An aspartate sits in a short loop between two helices of the target, a bacterial RNA-binding protein, and three loops of an antibody Fv converge on it. The structures here are computed, and every effect on binding is a model's presumably sensible guess, not a measurement.

The target sequence is: MTQDQTPARPAPADVIDLQDYLKLAGLVDTGGEAKYLIQSGEVRLNGEVETRRRKKIQRGDRVKLDGQEHVVDF

The starting Fv is: VH: QVQLVQSGAEVKKPGSSVKVSCKASGYDFIYSLTNWVRQAPGQGLEYLGIINPYVNVVNYNEKFKGRVTITADKSTSTAYMELSSLRSEDTAVYYCARTPDPGIYDGRGMDVWGQGTMVTVSS VL: DVVMTQSPLSLPVTLGQPASISCRSSQSFPEKLSKLILYWFQQRPGQSPRRLIYQASIRASGVPDRFSGSGSGTDFTLKISRVEAEDVGVYYCMQKLLGLRTFGQGTKLEIK

Folding the sequences together gives this model.
């Protein structure tokens, strides 16, 4: 990954992996933390436990962690 | 040079609000996160929350739920923290701190800190 | 609530001697994860905090090698092999616990 790319991050703006969303949203500090929390069933996506780190999420999805729900709005 | 410059000290009455600014320079503000932390006189550090302006997500410490609002202005590379319904125990130095672009860096949060903003709440 | 507990809270040290600061989490995580989410900060008198250690043991850029971090699970340690006058200040651990970033109470290091 480089600092010199021109396109927006992440690309495309419509869809990113759940694990990447957690990092970019500041909900976790590392990819390892994201992996652990997702695979242990601590994350809900649209009301359901989601265990797939690479589950694609989009604007309007609801991500819940630690009792707080976030509406994806990128 | 990576830098965070905060607004000046404020003296407020109980029940009012304060809005502290944190202007970023020397890095790509939109792709980085800004944390807010406070420190009451003679006390330890207390985490308030974090914003990522690119994905437009804010995460708050639940202790301050309903009183703290964290925002960002992408055009001026400035983050804001507003605390409402101020009480005397909100007297503290308020800091902003960067987490560099999490798309590039892993586990490197709060690497650069602002100089702090003293907020004094007194009757 | 989830807390980070530091000991000692006050640490007077003779110049040139080692210092050791303990940080304990009230919440257990698998060893590998617990390290990834653990930080140490230094706050010199009158200054903003400065990041010393991230991921439990990795020194931040510009941090002297006399500082080292170790530990896993619930117990973490910051060591200074030879305390210098510039090391005076308050040291904080921080860990992300269940989505919250929580600081320890701080350990005030002084030269006696």
């Amino acid at each position: 990954m480089t600092q010199d790319q021109t396109p927006a991050r992440p690309a495309p703006a419509d869809v990113i992996d759940l694990q990447d969303y957690l990092k970019l949203a500041g909900l976790v500090d590392t990819g390892g933390e994201a992996k652990y929390l997702i695979q242990s069933g601590e994350v809900r996506l649209n009301g359901e436990v989601e265990t797939r780190r690479r589950k694609k999420i989009q604007r309007g999805d609801r991500v819940k962690l630690d009792g707080q729900e976030h509406v994806v709005d990128f | 040079q990576v830098q965070l410059v905060q607004s000046g000290a404020e003296v407020k009455k109980p029940g009012s609000s304060v809005k502290v600014s944190c202007k970023a320079s020397g890095y790509d503000f939109i792709y980085s996160l800004t944390n807010w932390v406070r420190q009451a006189p003679g006390q330890g550090l207390e985490y308030l929350g974090i914003i990522n302006p690119y994905v437009n997500v804010v995460n708050y410490n639940e202790k301050f739920k309903g009183r703290v609002t964290i925002t960002a202005d992408k055009s001026t590379s400035t983050a804001y923290m507003e605390l409402s319904s101020l009480r005397s125990e909100d007297t503290a130095v308020y800091y902003c701190a960067r987490t560099p672009d999490p798309g590039i860096y892993d586990g490197r949060g709060m690497d650069v800190w602002g100089q702090g903003t003293m907020v004094t709440v007194s009757s | 609530d989830v807390v980070m507990t530091q000991s000692p809270l006050s640490l007077p040290v003779t110049l040139g001697q080692p210092a050791s600061i303990s940080c304990r989490s009230s919440q257990s995580f698998p060893e590998k994860l617990s390290k990834l989410i653990l930080y140490w900060f230094q706050q010199r008198p009158g200054q903003s905090p400065r990041r010393l250690i991230y991921q439990a043991s990795i020194r931040a850029s510009g941090v002297p090698d006399r500082f080292s971090g170790s530990g896993s699970g619930t117990d973490f340690t910051l060591k200074i092999s030879r305390v210098e006058a510039e090391d005076v200040g308050v040291y904080y651990c921080m860990q992300k616990l269940l989505g919250l970033r929580t600081f320890g109470q701080g350990t005030k290091l002084e030269i006696k």

Binder residues carry H: or L: for the heavy or light chain, and target residues have no prefix. Numbering runs sequentially along each chain and follows no antibody scheme.

That aspartate is D29, met at the start by H:G107, L:Y39 and L:R101. The heavy chain covers the helix bearing K23 and L24, and the light chain covers the one bearing E33 and Y36. Each variant is built on the template, the best design so far, and judged against it.

In silico, the affinity of the H:D106Y variant falls far below the template's. The aspartate, in CDR-H3, forms a salt bridge with K23, rests against T30 and hydrogen bonds to the G31 backbone. The tyrosine variant cannot be placed reliably, so its contacts are unknown, but a bulky neutral ring is presumably a poor substitute for that carboxylate.

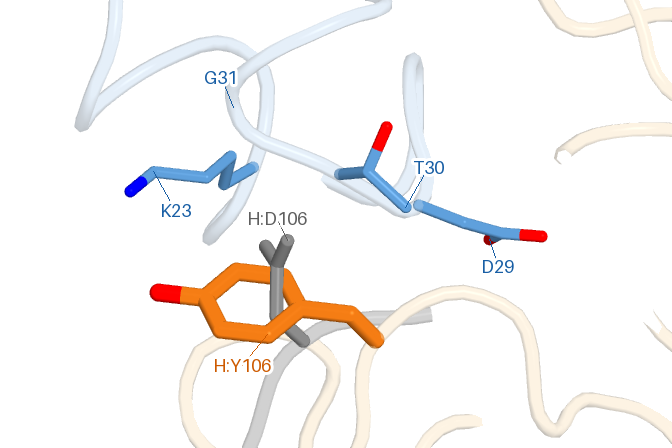
H:D106Y beside K23, D29, T30 and G31, with the old side chain gray, the new one orange and target residues blue. Each close-up shows one of several predicted models, with close polar atoms joined by dashes; only those that persist from model to model count as bonds in the text.

With H:P102H and L:Y39H, the binder's predicted hold loosens sharply. In the template, the CDR-H3 proline lies against K23 and L24 with a backbone hydrogen bond to K23, while the CDR-L1 tyrosine hydrogen bonds to D29. No trustworthy arrangement emerges for the two histidines, and the blame cannot be divided between them.

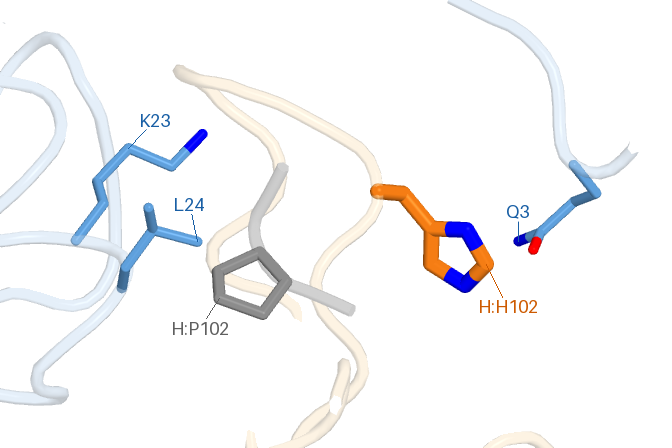
H:P102H near Q3, K23 and L24, with the variant laid onto the earlier design's pose.

The pair H:G103L and H:Y105L is favorable for modelled binding. In CDR-H3, a glycine that only grazes L24 becomes a leucine lying across D20, K23 and L24, while H:105 gives up a faint touch on K23. Among the shifts nearby, H:Y54 gains L24 and H:I104 gains P7, though H:N56 loses its hydrogen bond to D73. Covering more of the helix is the likely benefit, but neither edit is tested alone. Both enter the template.

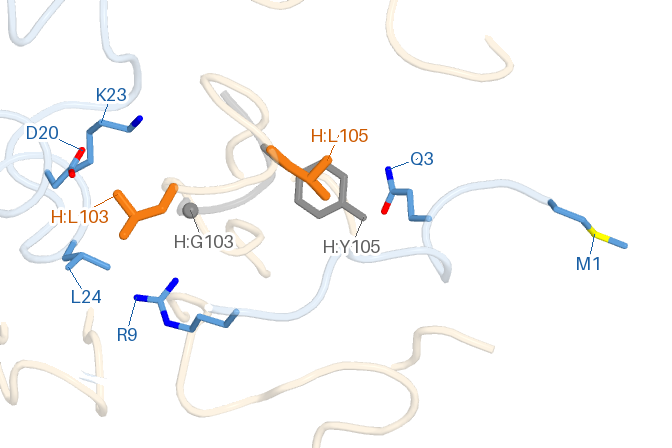
H:G103L and H:Y105L, with R9, D20, K23 and L24 among the target residues shown.

In CDR-L3, L:K96S with L:L100R increases the binder's predicted affinity. The lysine's salt bridge to E33 and its contacts with L27 and V28 give way to a serine hydrogen bond with D29. The arginine, replacing a leucine with no steady partner, pairs with D66. The loop's backbone also gains hydrogen bonds, from L:L98 to E33 and from L:G99 to L27, which suggests that the whole loop seats better. Both edits are kept.

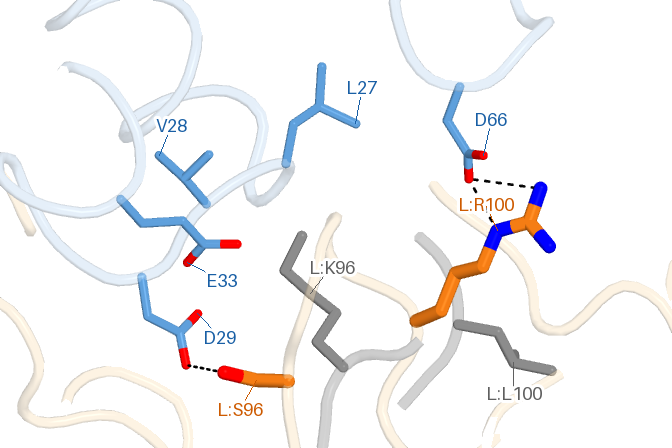
L:K96S and L:L100R with L27, V28, D29, E33 and D66.

What H:Y31D and L:I37K produce is weaker computed binding. The CDR-H1 tyrosine leans on R9 and P12, whereas the aspartate finds no lasting contact, and the salt bridge from H:D101 to R9 goes too. In CDR-L1, the lysine turns a marginal contact with E33 into a salt bridge. That new charge pair apparently cannot make up for what is lost, and the template stands.

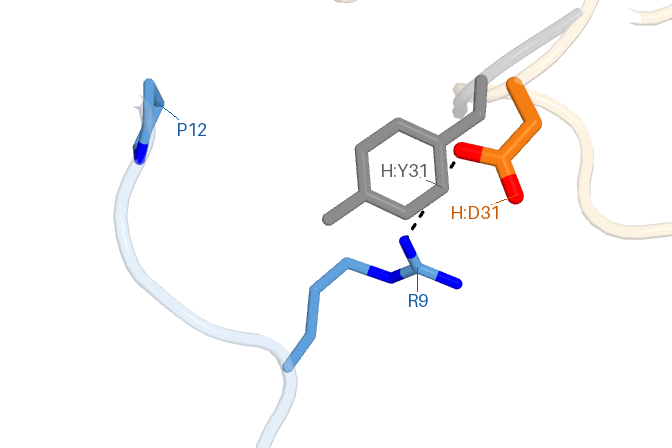
H:Y31D next to R9 and P12.

If H:Y54T and H:G107N go ahead, the template is expected to remain the better binder. The CDR-H2 tyrosine spans R9, P12 and L24, but threonine reaches only P12. Asparagine at H:107 loses the glycine's backbone hydrogen bond to D29, and L:Y39 no longer presses against that residue. Either the smaller footprint or the disturbance around D29 could be responsible.

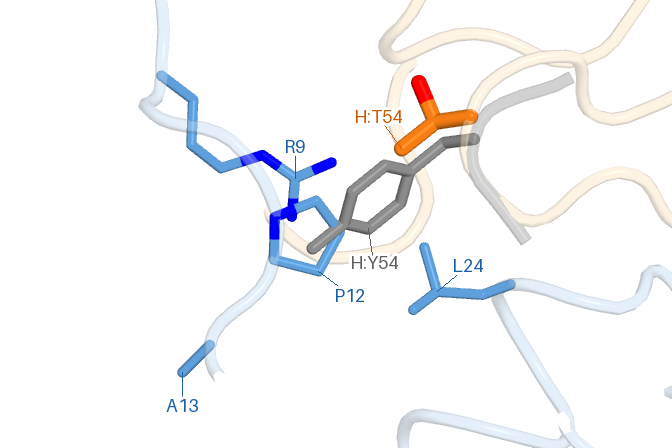
H:Y54T among R9, P12, A13 and L24.

The computed affinity of the H:P102R variant drops steeply relative to the template. This time the proline is replaced alone, and again no dependable complex results. Its compact ring probably suits the close approach to K23 and L24, and may also hold CDR-H3 in shape, as neither arginine nor histidine would.

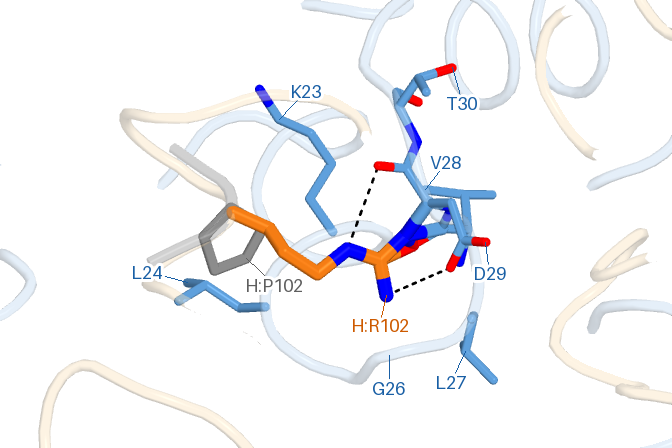
H:P102R with K23, L24 and the stretch from G26 to T30.

With H:V55N and H:I104Y, the modelled grip is essentially unchanged. The CDR-H2 valine's packing against L24 and F74 fades to light contact with D73 and F74, and the CDR-H3 tyrosine only brushes R9, where isoleucine meets both T6 and R9. H:P102 loses its hydrogen bond to K23, but H:Y31 gains one to the R9 backbone, perhaps in compensation. Neither edit is kept.

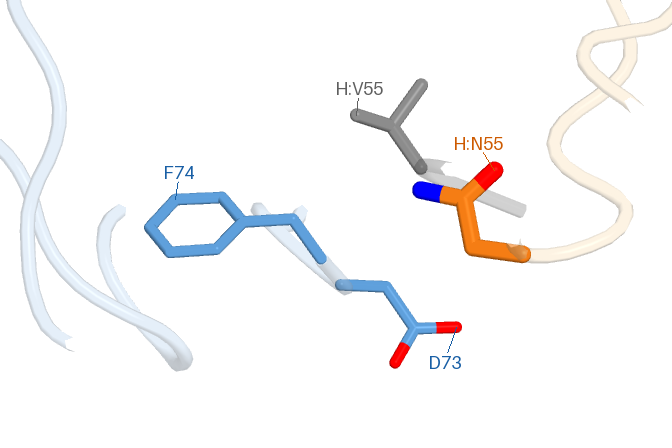
H:V55N near D73 and F74, with the old binder laid onto the new pose.

H:D106I is strongly unfavorable for predicted binding. Isoleucine still touches T30, but it can form neither the K23 salt bridge nor the hydrogen bond to G31, and the H:P102 bond to K23 also disappears. Taken with the tyrosine result, this argues that packing alone is not enough here and that the carboxylate matters.

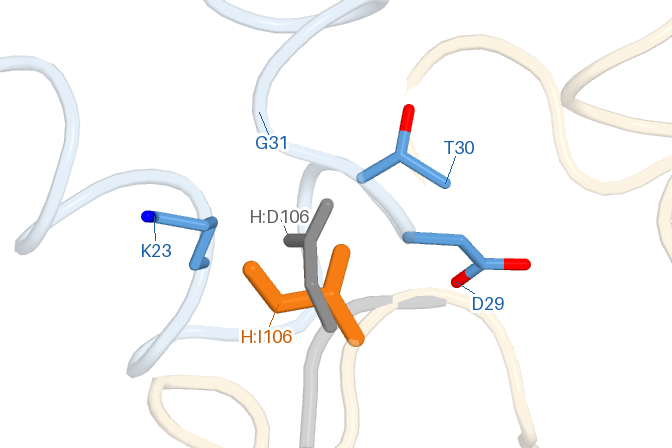
H:D106I beside K23, D29, T30 and G31.

Within CDR-H3, H:D101N with H:R108P does not appreciably alter the expected affinity. The asparagine gives up the R9 salt bridge and merely skims L24, while the proline meets T30, where arginine has no stable contact. H:L103 picks up P10, and H:G107 loses its bond to D29. The lost interactions seem either modest or offset, and the template stays as it is.

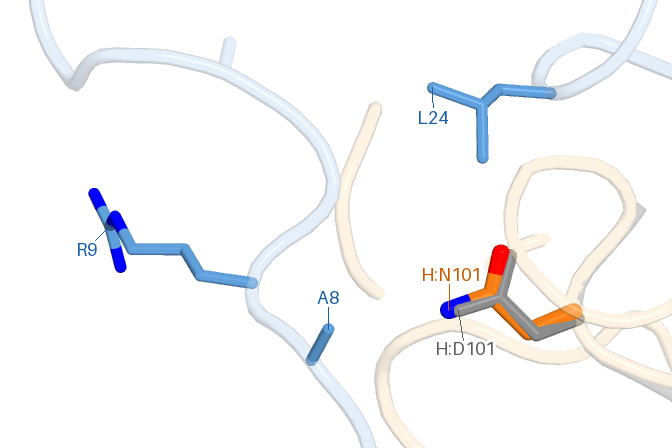
H:D101N with A8, R9 and L24.

L:L33I and L:L97F together produce tighter binding in the model. In CDR-L1, isoleucine contacts E33 and Y36 just as leucine does. The visible difference is in CDR-L3, where a leucine that hardly reaches E33 becomes a phenylalanine resting on L37. That hydrophobic contact is the plausible source of the gain, although the edits arrive together. Both are carried forward.

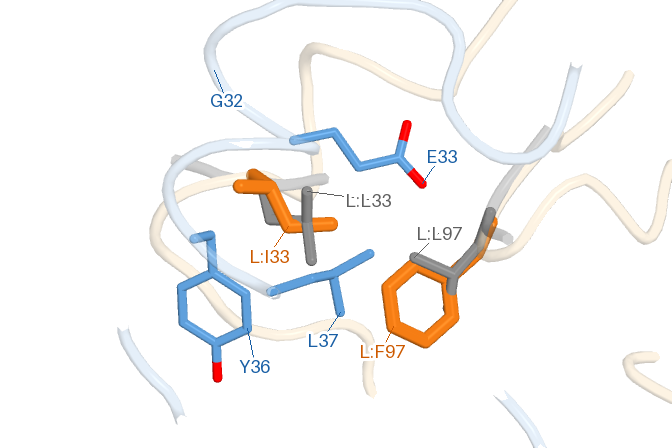
L:L33I and L:L97F with G32, E33, Y36 and L37.

Should L:I33L and L:L98P be made, the template is predicted to bind better than the result. Going back to leucine at L:33 leaves its partners the same. L:L98, however, lies against L37, L65 and D66 and bonds to E33 through its backbone, and proline retains only D66. Proline has no amide hydrogen to donate, which probably contributes, though the reversion may also cost something.

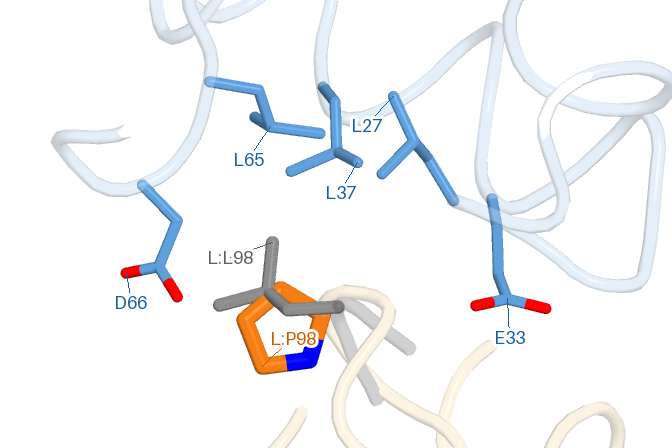
L:L98P among L27, E33, L37, L65 and D66.

In silico, the variant carrying H:G26Y and H:V57I is on par with the template in affinity. Neither residue at H:26, in CDR-H1, engages the target steadily. In CDR-H2, isoleucine adds Y21 to the valine's contact with A25, while neighboring H:N56 loses a hydrogen bond to D73. It looks like an even trade, and neither edit is retained.

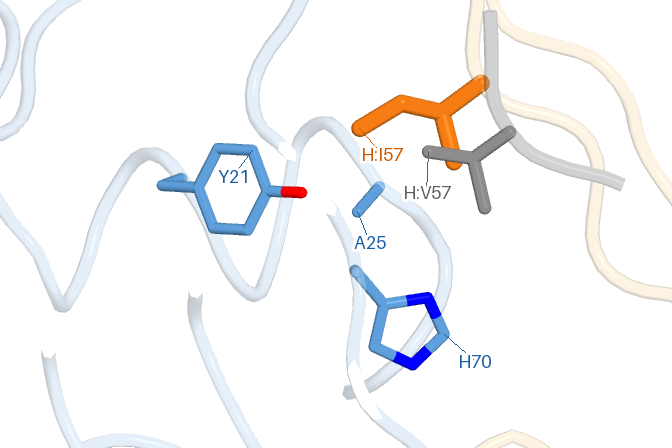
H:V57I near Y21, A25 and H70.

With L:L98K, the binder's predicted hold on the target tightens. Lysine keeps the backbone bond to E33 and the packing against L37 and D66, giving up L65 but adding salt bridges to E42 and D66. L:R100 also engages D66 more fully. The lysine's aliphatic stem seems to do much of the leucine's job while its charged tip serves the acidic surroundings. This edit joins the template.

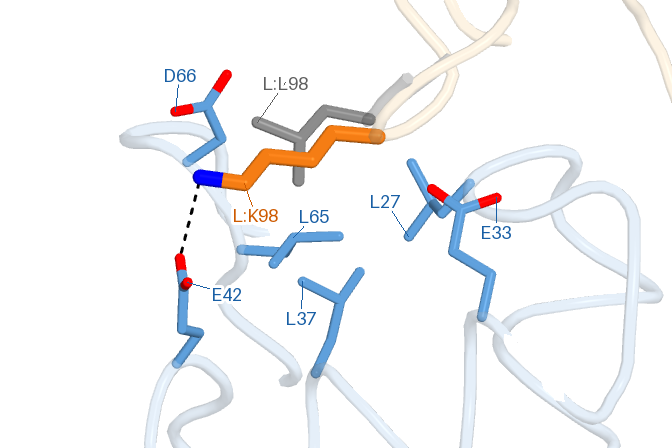
L:L98K with L27, E33, L37, E42, L65 and D66.

H:N59D is about neutral for computed binding. The CDR-H2 asparagine makes only glancing contact with A25, G26, L27 and Q68, whereas aspartate settles against L27 and H70 and hydrogen bonds to the histidine. The contacts do not explain why this brings no gain. The edit is left out.

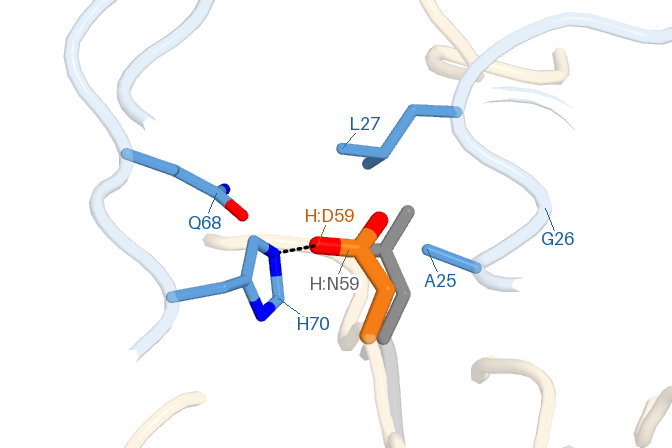
H:N59D among A25, G26, L27, Q68 and H70.

Combining H:D106E with L:I37K decreases the binder's predicted affinity, so neither is adopted. Glutamate reproduces the aspartate's contacts with K23, T30 and G31, and the lysine swaps a slight touch on E33 for one on D29, this time with no salt bridge. The losses are nearby: the H:P102 bond to K23, and the packing of L:L36 against G32 and L:Y39 against D29. The longer acid may displace its neighbors, but L:I37K appears in an earlier setback too and could equally be the cause.

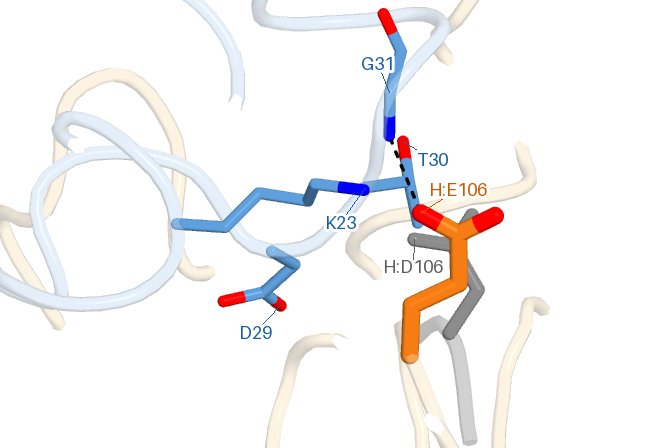
H:D106E beside K23, D29, T30 and G31.

The best design overall carries H:G103L, H:Y105L, L:L33I, L:K96S, L:L97F, L:L98K and L:L100R. It is predicted to bind far better than the start, and its interface is modelled with confidence.

Its sequence is: VH: QVQLVQSGAEVKKPGSSVKVSCKASGYDFIYSLTNWVRQAPGQGLEYLGIINPYVNVVNYNEKFKGRVTITADKSTSTAYMELSSLRSEDTAVYYCARTPDPLILDGRGMDVWGQGTMVTVSS VL: DVVMTQSPLSLPVTLGQPASISCRSSQSFPEKISKLILYWFQQRPGQSPRRLIYQASIRASGVPDRFSGSGSGTDFTLKISRVEAEDVGVYYCMQSFKGRRTFGQGTKLEIK

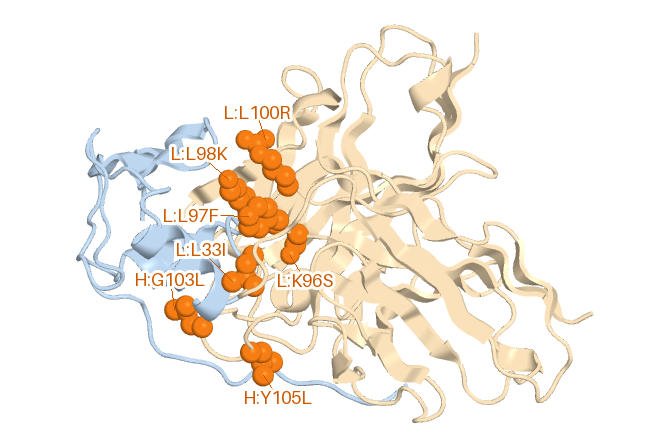
The whole final complex, with the target pale blue, the binder pale orange and side chains that differ from the start as orange spheres.

For this target, the predictions favor a CDR-H3 fitted closely to the K23 helix, with aspartate at H:106 for K23 and the G31 backbone, proline at H:102, and probably leucine at H:103 to cover L24. They favor polar partners around D29, supplied by L:Y39, L:S96 and L:R101. In CDR-L3, the preferred designs present positive charge at L:98 and L:100 toward the acidic patch of E42 and D66, and an aromatic ring at L:97 against L37.

The clearest things to avoid are a hydrophobic or aromatic residue at H:106 and a large side chain at H:102. On the less certain evidence of paired edits, the predictions also favor keeping the tyrosines at H:31 and H:54 and the glycine at H:107, and avoiding proline at L:98 and lysine at L:37. The substitutions tried at H:55, H:57 and H:59 make little computed difference, even where they add contacts.